# Refining a minibinder against a Fido domain protein

The binder covers a mostly helical surface on its target, a Fido domain-containing protein from Microbacteriaceae. Leucines and alanines lie there among serine, asparagine and arginine side chains, beside a loop bearing valine, phenylalanine and glutamate.

Target sequence: MTEFLDPEDVEALLDEEGFHYKDGARGRNLLLSALAAPMPVFGEDVHPTLDEKAAVLLLAVMRNHALADGNKRLAWLVTAAFLELNGVDLVVDDVDGADRFLRSVASGGVALGDVAKWVRERMHPIA

Starting minibinder, 93 residues: MEVFERDYDEDGRGLTDDPANRARFRELAEEEIRREAAEELGEPDPDAFEVSLQSAFVLYSKKSNTVLIVATGFVDYEGREELITAMAITPLN

Modelled complex:
């Protein structure tokens, strides 16, 4: 059974880390939508595997661009938190490579399947 | 009546437990993604797009008794997938 991020916990993270919405309530609504991306879409489990769910979460946070600044950092933090809730560590040895990958996601140069593959290669079961 | 994005301060996800709302909200989300895609991509006919929904979130405004649907989907355009986010508003009933 997949566990999903609680929007209140993510908003607390924004406050703790000093993130700010780009455009008030619109930004909040865009973030809420991005956080829901791994969940069933109107009853359909569009992203059935954990790596696909993490990928769409990452992609949605990057592409919805809810924050004034730090969207890449937030996308990383929430994707890692989501996987951790589900018994998986997201491990990155190459920080510069991860940054380049996230920039390519932001620019639209990476398909969802490529994001899922990138994430899966870095997933390590906790238990 | 004027309805502002800030007025959607309640979680509306429970409304989709009703299959009729679920179907109606999905159709509206897809329709709005088509309209947004037509505008962004310069295609005059929104019905030319086939939408693959990737995410949707439902918010509710008690003030206006309306629903805000924030949805993201892929559309096929000239052999490419384009990712479009759109917002649709509809009365609850």
């Amino acid at each position: 059974m997949t566990e999903f991020l609680d929007p209140e916990d993510v908003e607390a993270l924004l406050d703790e880390e000093g993130f700010h919405y780009k455009d008030g309530a619109r930004g909040r609504n865009l973030l809420l939508s991005a956080l829901a991306a791994p969940m069933p879409v109107f009853g359909e489990d569009v992203h059935p595997t954990l790596d696909e769910k993490a990928a769409v979460l990452l992609l949605a946070v990057m592409r919805n661009h809810a924050l004034a600044d730090g969207n890449k950092r937030l996308a990383w933090l929430v994707t890692a938190a989501f996987l951790e809730l589900n018994g998986v560590d997201l491990v990155v040895d190459d920080v510069d490579g991860a940054d380049r990958f996230l920039r390519s996601v932001a620019s639209g140069g990476v398909a969802l399947g490529d994001v899922a593959k990138w994430v899966r290669e870095r997933m390590h079961p906790i238990a | 009546m004027e309805v502002f994005e800030r007025d959607y301060d309640e979680d509306g996800r429970g409304l989709t437990d009703d299959p009729a709302n679920r179907a109606r909200f999905r159709e509206l989300a897809e329709e709005e993604i088509r309209r947004e895609a037509a505008e962004e991509l310069g295609e005059p006919d929104p019905d030319a797009f086939e939408v693959s929904l990737q995410s949707a979130f439902v918010l509710y405004s008690k003030k206006s008794n309306t629903v805000l649907i924030v949805a993201t989907g892929f559309v096929d355009y000239e052999g490419r997938e384009e990712l479009i986010t759109a917002m649709a508003i509809t009365p609850l009933n």

All structures and outcomes here come from computation, and none has been measured in the laboratory. Each mutant carries replacements in the binder and is compared with the reference, the best design so far.

## 1. Arg13 to Met and Leu53 to Glu

Arg13, in the binder's first helix, grazes target Met39, while Leu53, in its first strand, rests against target Val41 and Phe42. The pair is predicted to impair binding severely, and the starting design remains the reference.

No reliable pose emerges. Placing a charge against the hydrophobic loop residues is a plausible cause, though neither replacement is tested alone.

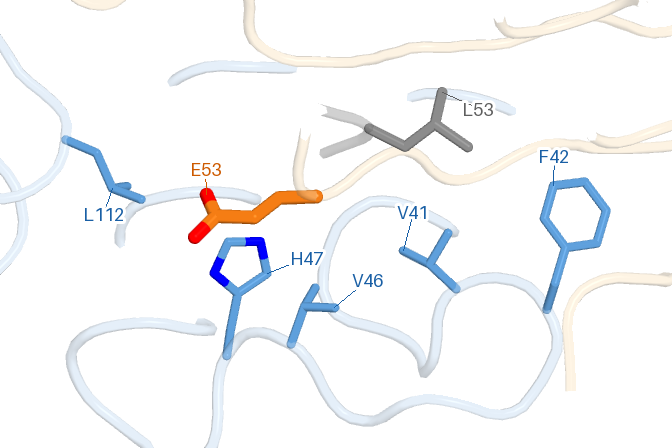
Leu53 to Glu, with the old side chain gray, the new one orange, and target residues including Val41 and Phe42 blue. Only one of the repeated predictions is pictured each time, with dashes for its possible hydrogen bonds; the description keeps to bonds found in a majority of the models.

## 2. Arg26 to Ile

Binder Arg26, in the second helix, lies against target Phe42 and forms a salt bridge with target Glu44. With Ile introduced, predicted affinity falls, so Arg stays.

Isoleucine still meets Phe42 but cannot pair with Glu44, suggesting that the charge matters.

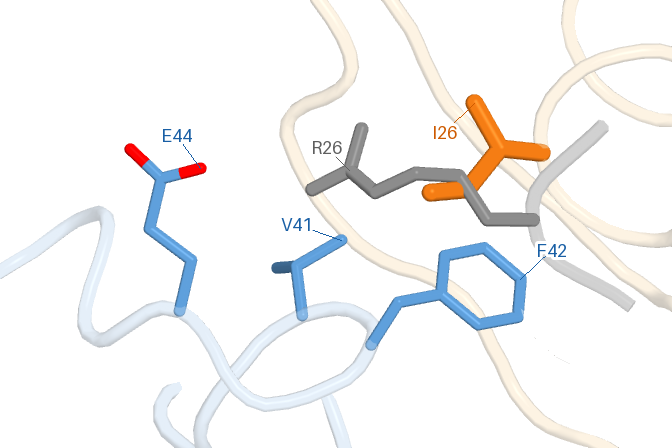
Binder Arg26 to Ile, beside target Val41, Phe42 and Glu44.

## 3. Thr72 to Met

Thr72, in the second strand, only brushes target Asn64. From what the model says, Met likely enhances binding, and this mutant becomes the reference.

The longer, nonpolar side chain reaches target Ala60, probably filling space that threonine leaves open.

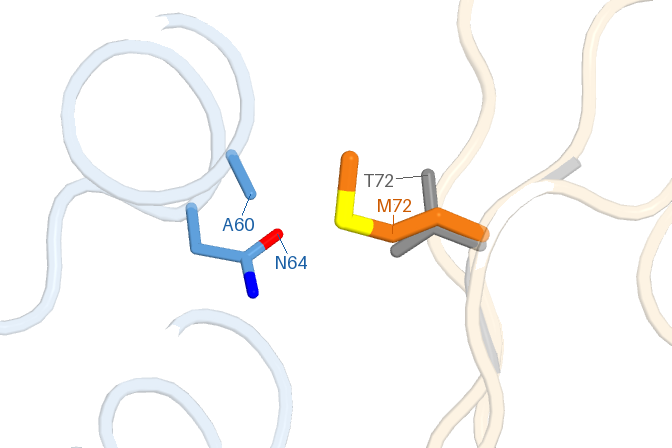
Thr72 to Met, near target Ala60 and Asn64.

## 4. Glu27 to Ala and Met87 to Phe

Glu27, in the second helix, has no lasting target contact; Met87, in the third strand, leans on target Arg26 and Leu30. In the model, this mutant looks like a worse binder than the reference and is dropped.

Phe87 keeps both neighbors, but binder Glu5 loses its salt bridge to target Arg26. Either replacement could be responsible.

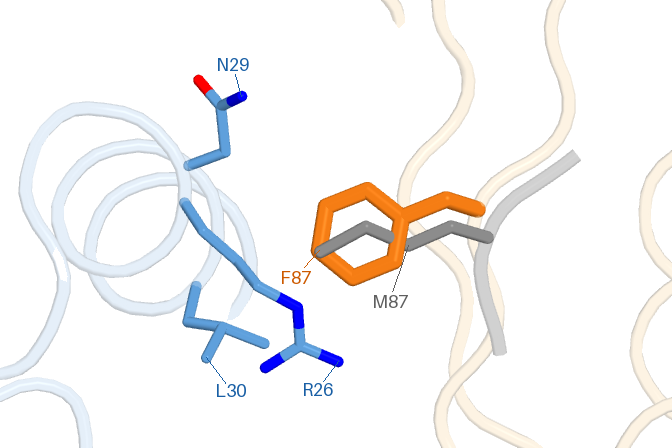
Met87 to Phe, beside target Arg26, Asn29 and Leu30.

## 5. Phe57 to Val and Thr85 to Asn

Phe57, in the first strand, covers target Leu32, Ser33 and Ala36; Thr85, in the third, hydrogen-bonds to target Asn64. Due to these replacements, the modelled interaction is reinforced, and both are carried forward.

Val57 touches only Leu32, while Asn85 keeps the Asn64 bond and adds contact with target Leu30. Binder Ser55 gains hydrogen bonds to Ser33, perhaps because the strand settles closer. These gains apparently outweigh the loss of binder Glu5's salt bridge.

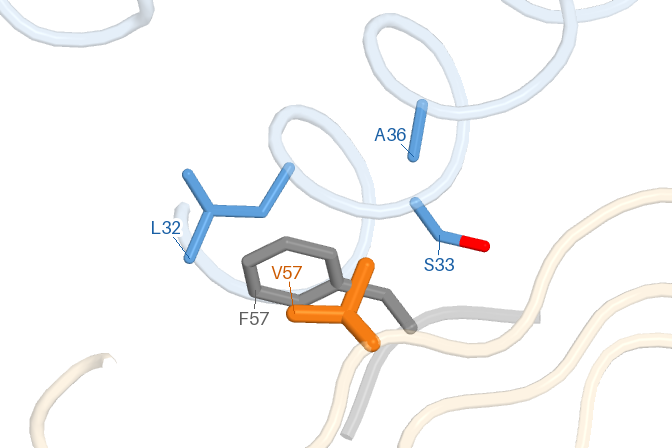
Phe57 to Val, facing target Leu32, Ser33 and Ala36.

## 6. Met87 to Phe

In the current reference, Met87 rests on target Asn29. Replacing it with Phe is predicted to improve binding, giving a new reference.

The ring lies against target Arg26 and Leu30, presumably offering a broader nonpolar face. Mutant 4 may therefore have suffered from Ala27 or from its different surroundings.

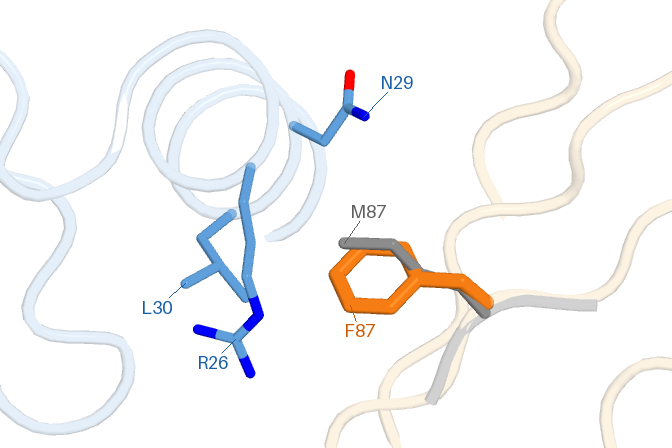
Met87 to Phe, with target Arg26, Asn29 and Leu30.

## 7. Leu83 to Met

Leu83, in the third strand, sits against target Arg63. With Met introduced, predicted affinity holds about steady, and the reference keeps Leu.

Methionine makes the same contact, so either nonpolar side chain seems adequate beside the arginine's hydrocarbon stem.

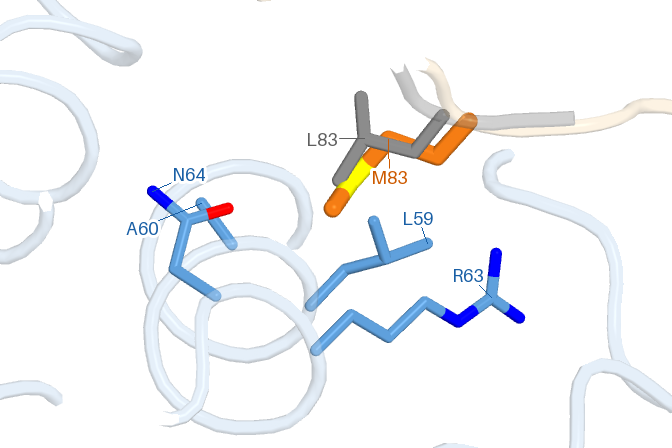
Leu83 to Met, near target Leu59, Ala60, Arg63 and Asn64.

## 8. Arg6 to Glu and Thr66 to Ser

Arg6, in the binder's opening loop, touches target Pro7; Thr66, in the second strand, has no stable target partner. According to the model, the pair likely enhances binding, and both enter the reference.

Glu6 merely grazes target Ala25, and Ser66 remains unengaged. Binder Glu5, however, regains its salt bridge to target Arg26 and hydrogen-bonds to target Asn29, so the benefit may be indirect.

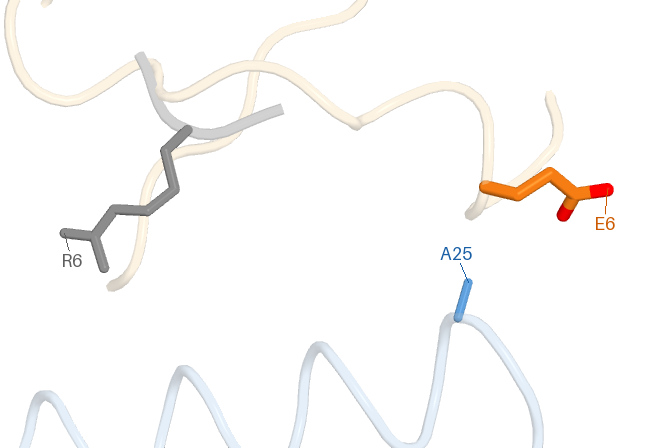
Arg6 to Glu near target Ala25, with the old binder laid onto the new pose.

## 9. Met72 to Gln and Phe87 to Met

Met72 contacts target Ala60, and Phe87 covers target Arg26 and Leu30. This mutant looks like a far worse binder in the prediction, so the reference stands.

Gln72 trades the Ala60 contact for a hydrogen bond to target Asn64. Met87 keeps the ring's neighbors, but binder Glu5 loses its salt bridge. Poorer nonpolar packing at both positions would fit mutants 3 and 6.

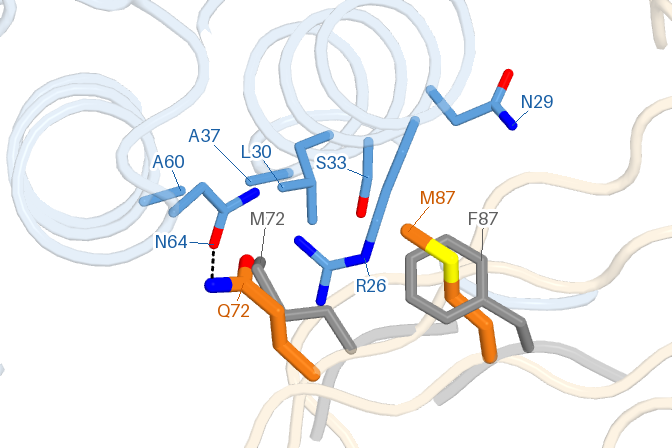
Met72 to Gln and Phe87 to Met, with target residues including Arg26, Leu30, Ala60 and Asn64.

## 10. Glu6 to Asn and Ala71 to Met

Glu6 skims target Ala25, and Ala71, in the second strand, skims target Ser33. Due to these replacements, the computed interaction is badly undermined, and neither is kept.

Asn6 finds no steady partner, Met71 still hardly reaches Ser33, and binder Glu5 lets go of target Arg26 and Asn29. Lost charge, added bulk or both may be responsible.

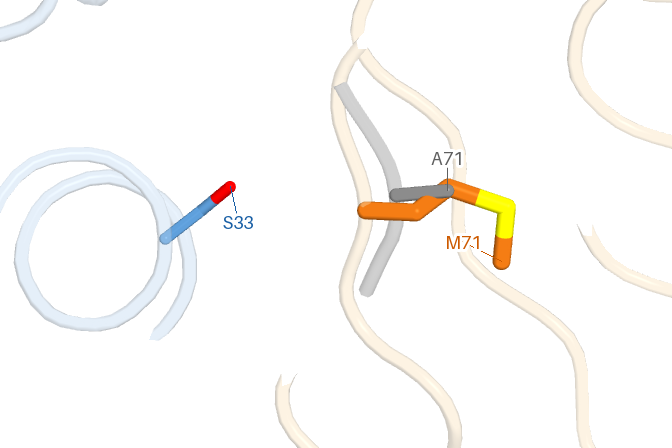
Ala71 to Met, beside target Ser33.

## 11. Asn85 to Ser

Asn85 touches target Leu30 and hydrogen-bonds to target Asn64. Ser is expected to impair binding greatly, so Asn stays.

Serine preserves the bond but misses Leu30, and binder Glu81 loses its hydrogen bond to the backbone of target Leu112. Bonding to Asn64 alone appears insufficient.

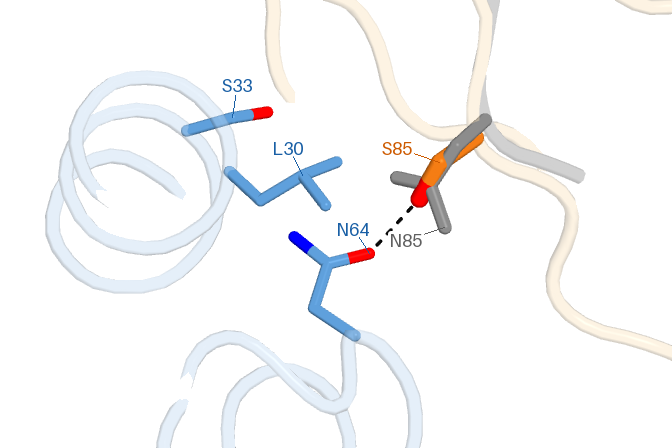
Asn85 to Ser, among target Leu30, Ser33 and Asn64.

## 12. Leu59 to Phe and Met72 to Thr

Binder Leu59, in the first strand, meets target Leu32, and Met72 meets target Ala60. With both replacements introduced, predicted affinity falls sharply, leaving the reference unchanged.

Phe59 retains Leu32, but Thr72 makes no lasting contact, and binder Arg26 loses its polar links to the target loop. Undoing mutant 3 likely explains part of the decline.

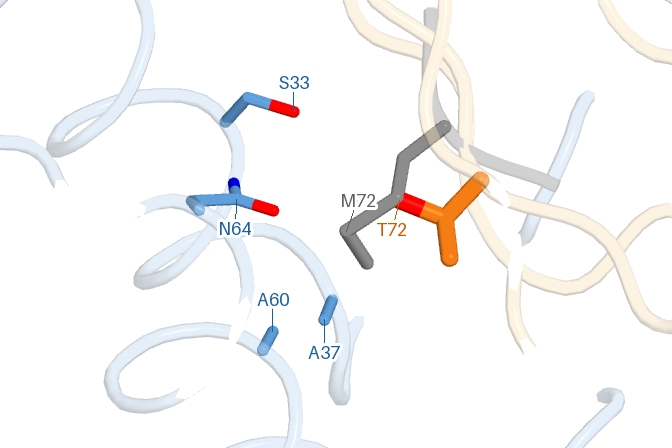
Met72 to Thr, near target Ser33, Ala37, Ala60 and Asn64.

## 13. Asn85 to His

Asn85 spans target Leu30 and Asn64. From what the model says, His likely diminishes binding, and it is not adopted.

Histidine touches both residues and keeps the hydrogen bond, so the contacts do not explain the loss. Its ring may simply fit less comfortably.

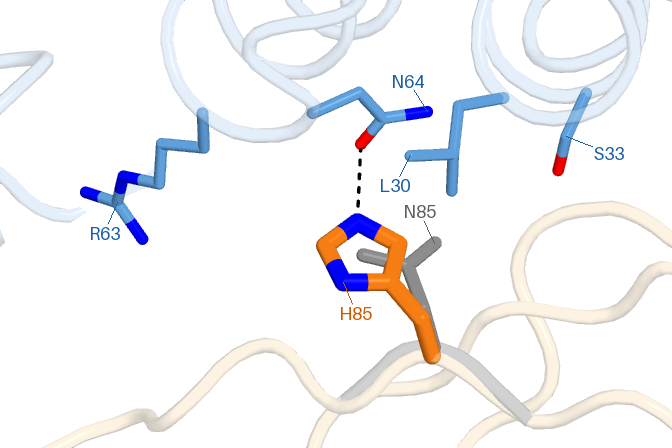
Asn85 to His, among target Leu30, Ser33, Arg63 and Asn64.

## 14. Leu59 to Phe and Asn85 to Thr

Binder Leu59 rests on target Leu32, while Asn85 engages target Leu30 and Asn64. As modelled, this mutant looks like a much worse binder than the reference and is set aside.

Phe59 adds contact with target Asn29, but Thr85 keeps only the Asn64 bond, and binder Glu5 releases target Arg26 and Asn29. The missing Leu30 contact echoes mutant 11, although Phe59 may share the blame.

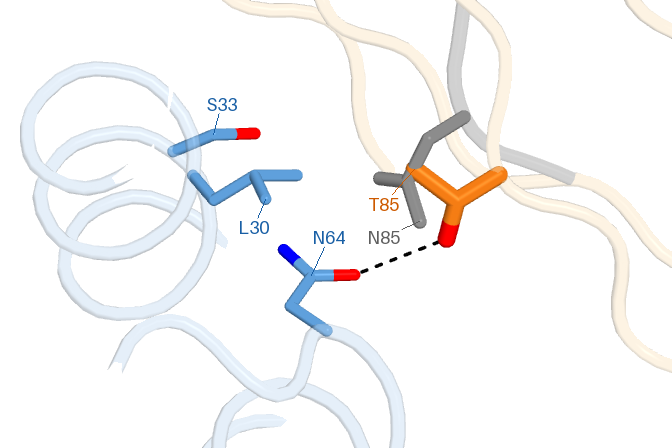
Asn85 to Thr, beside target Leu30, Ser33 and Asn64.

## 15. Glu6 to Arg

Glu6 makes only glancing contact with target Ala25. Due to the return to Arg, the predicted interaction is undermined, so Glu remains.

Arg6 has no stable target contact, and binder Glu5 again loses target Arg26 and Asn29. Because Ser66 is retained, this isolates position 6, where a negative charge may help hold the loop near the target's arginine.

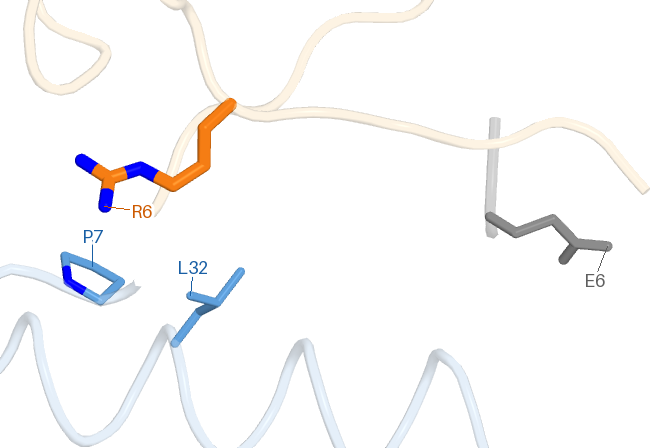
Glu6 to Arg with target Pro7 and Leu32, the old binder laid onto the new pose.

## 16. Glu6 to Leu and Ala71 to Leu

Glu6 and Ala71 lightly touch target Ala25 and Ser33, respectively. The two leucines are predicted to impair binding severely and are discarded.

Leu6 is unengaged, Leu71 only brushes Ser33, and binder Glu5 loses the same partners. As in mutant 10, the decline is larger than with Arg6 alone, hinting that bulk at position 71 carries its own cost.

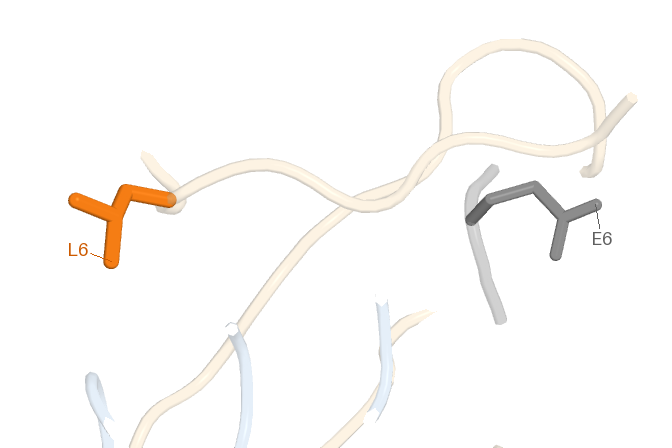
Glu6 to Leu, with the old binder laid onto the new pose and no target residue close enough to draw.

## What this target wants from a binder

The best design is mutant 8, which carries Arg6 to Glu, Phe57 to Val, Thr66 to Ser, Thr72 to Met, Thr85 to Asn and Met87 to Phe. It has a confidently modelled interface and is predicted to bind far better than the start.

Final sequence: MEVFEEDYDEDGRGLTDDPANRARFRELAEEEIRREAAEELGEPDPDAFEVSLQSAVVLYSKKSNSVLIVAMGFVDYEGREELINAFAITPLN

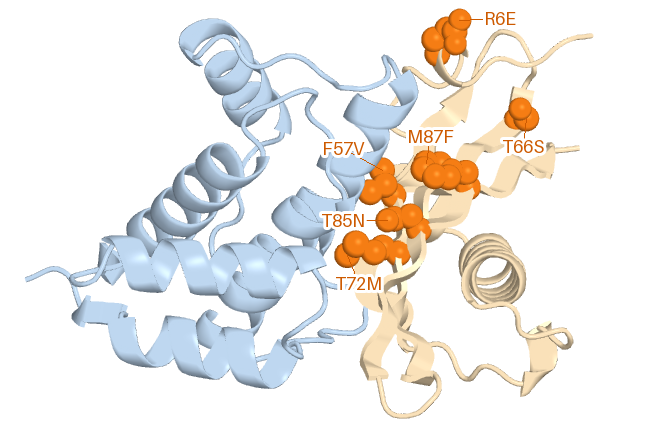
The final complex, with the target pale blue, the binder pale orange and side chains that differ from the start as orange spheres.

At the target's loop, the predictions favor surrounding Phe42 with binder Thr16, Arg22, Phe25, Arg26, Leu53 and Ala56. Position 53 seems best left hydrophobic, and position 26 positive to pair with target Glu44.

Along the target's helices, they favor a long nonpolar Met72 against target Ala60, an aromatic Phe87 against target Arg26 and Leu30, and Leu or Met at position 83. Binder Ser55 supplies a hydroxyl for target Ser33, and the compact amide of Asn85 reaches both target Leu30 and Asn64. At the edge, an acidic residue at position 6 appears to support binder Glu5's salt bridge to target Arg26.

The predictions argue against Ile at binder position 26, Ser or His at 85, and Arg at 6. Less certainly, because these were tested only in pairs, they also discourage a negative charge at 53, Phe at 59, bulk at 71 and Gln at 72.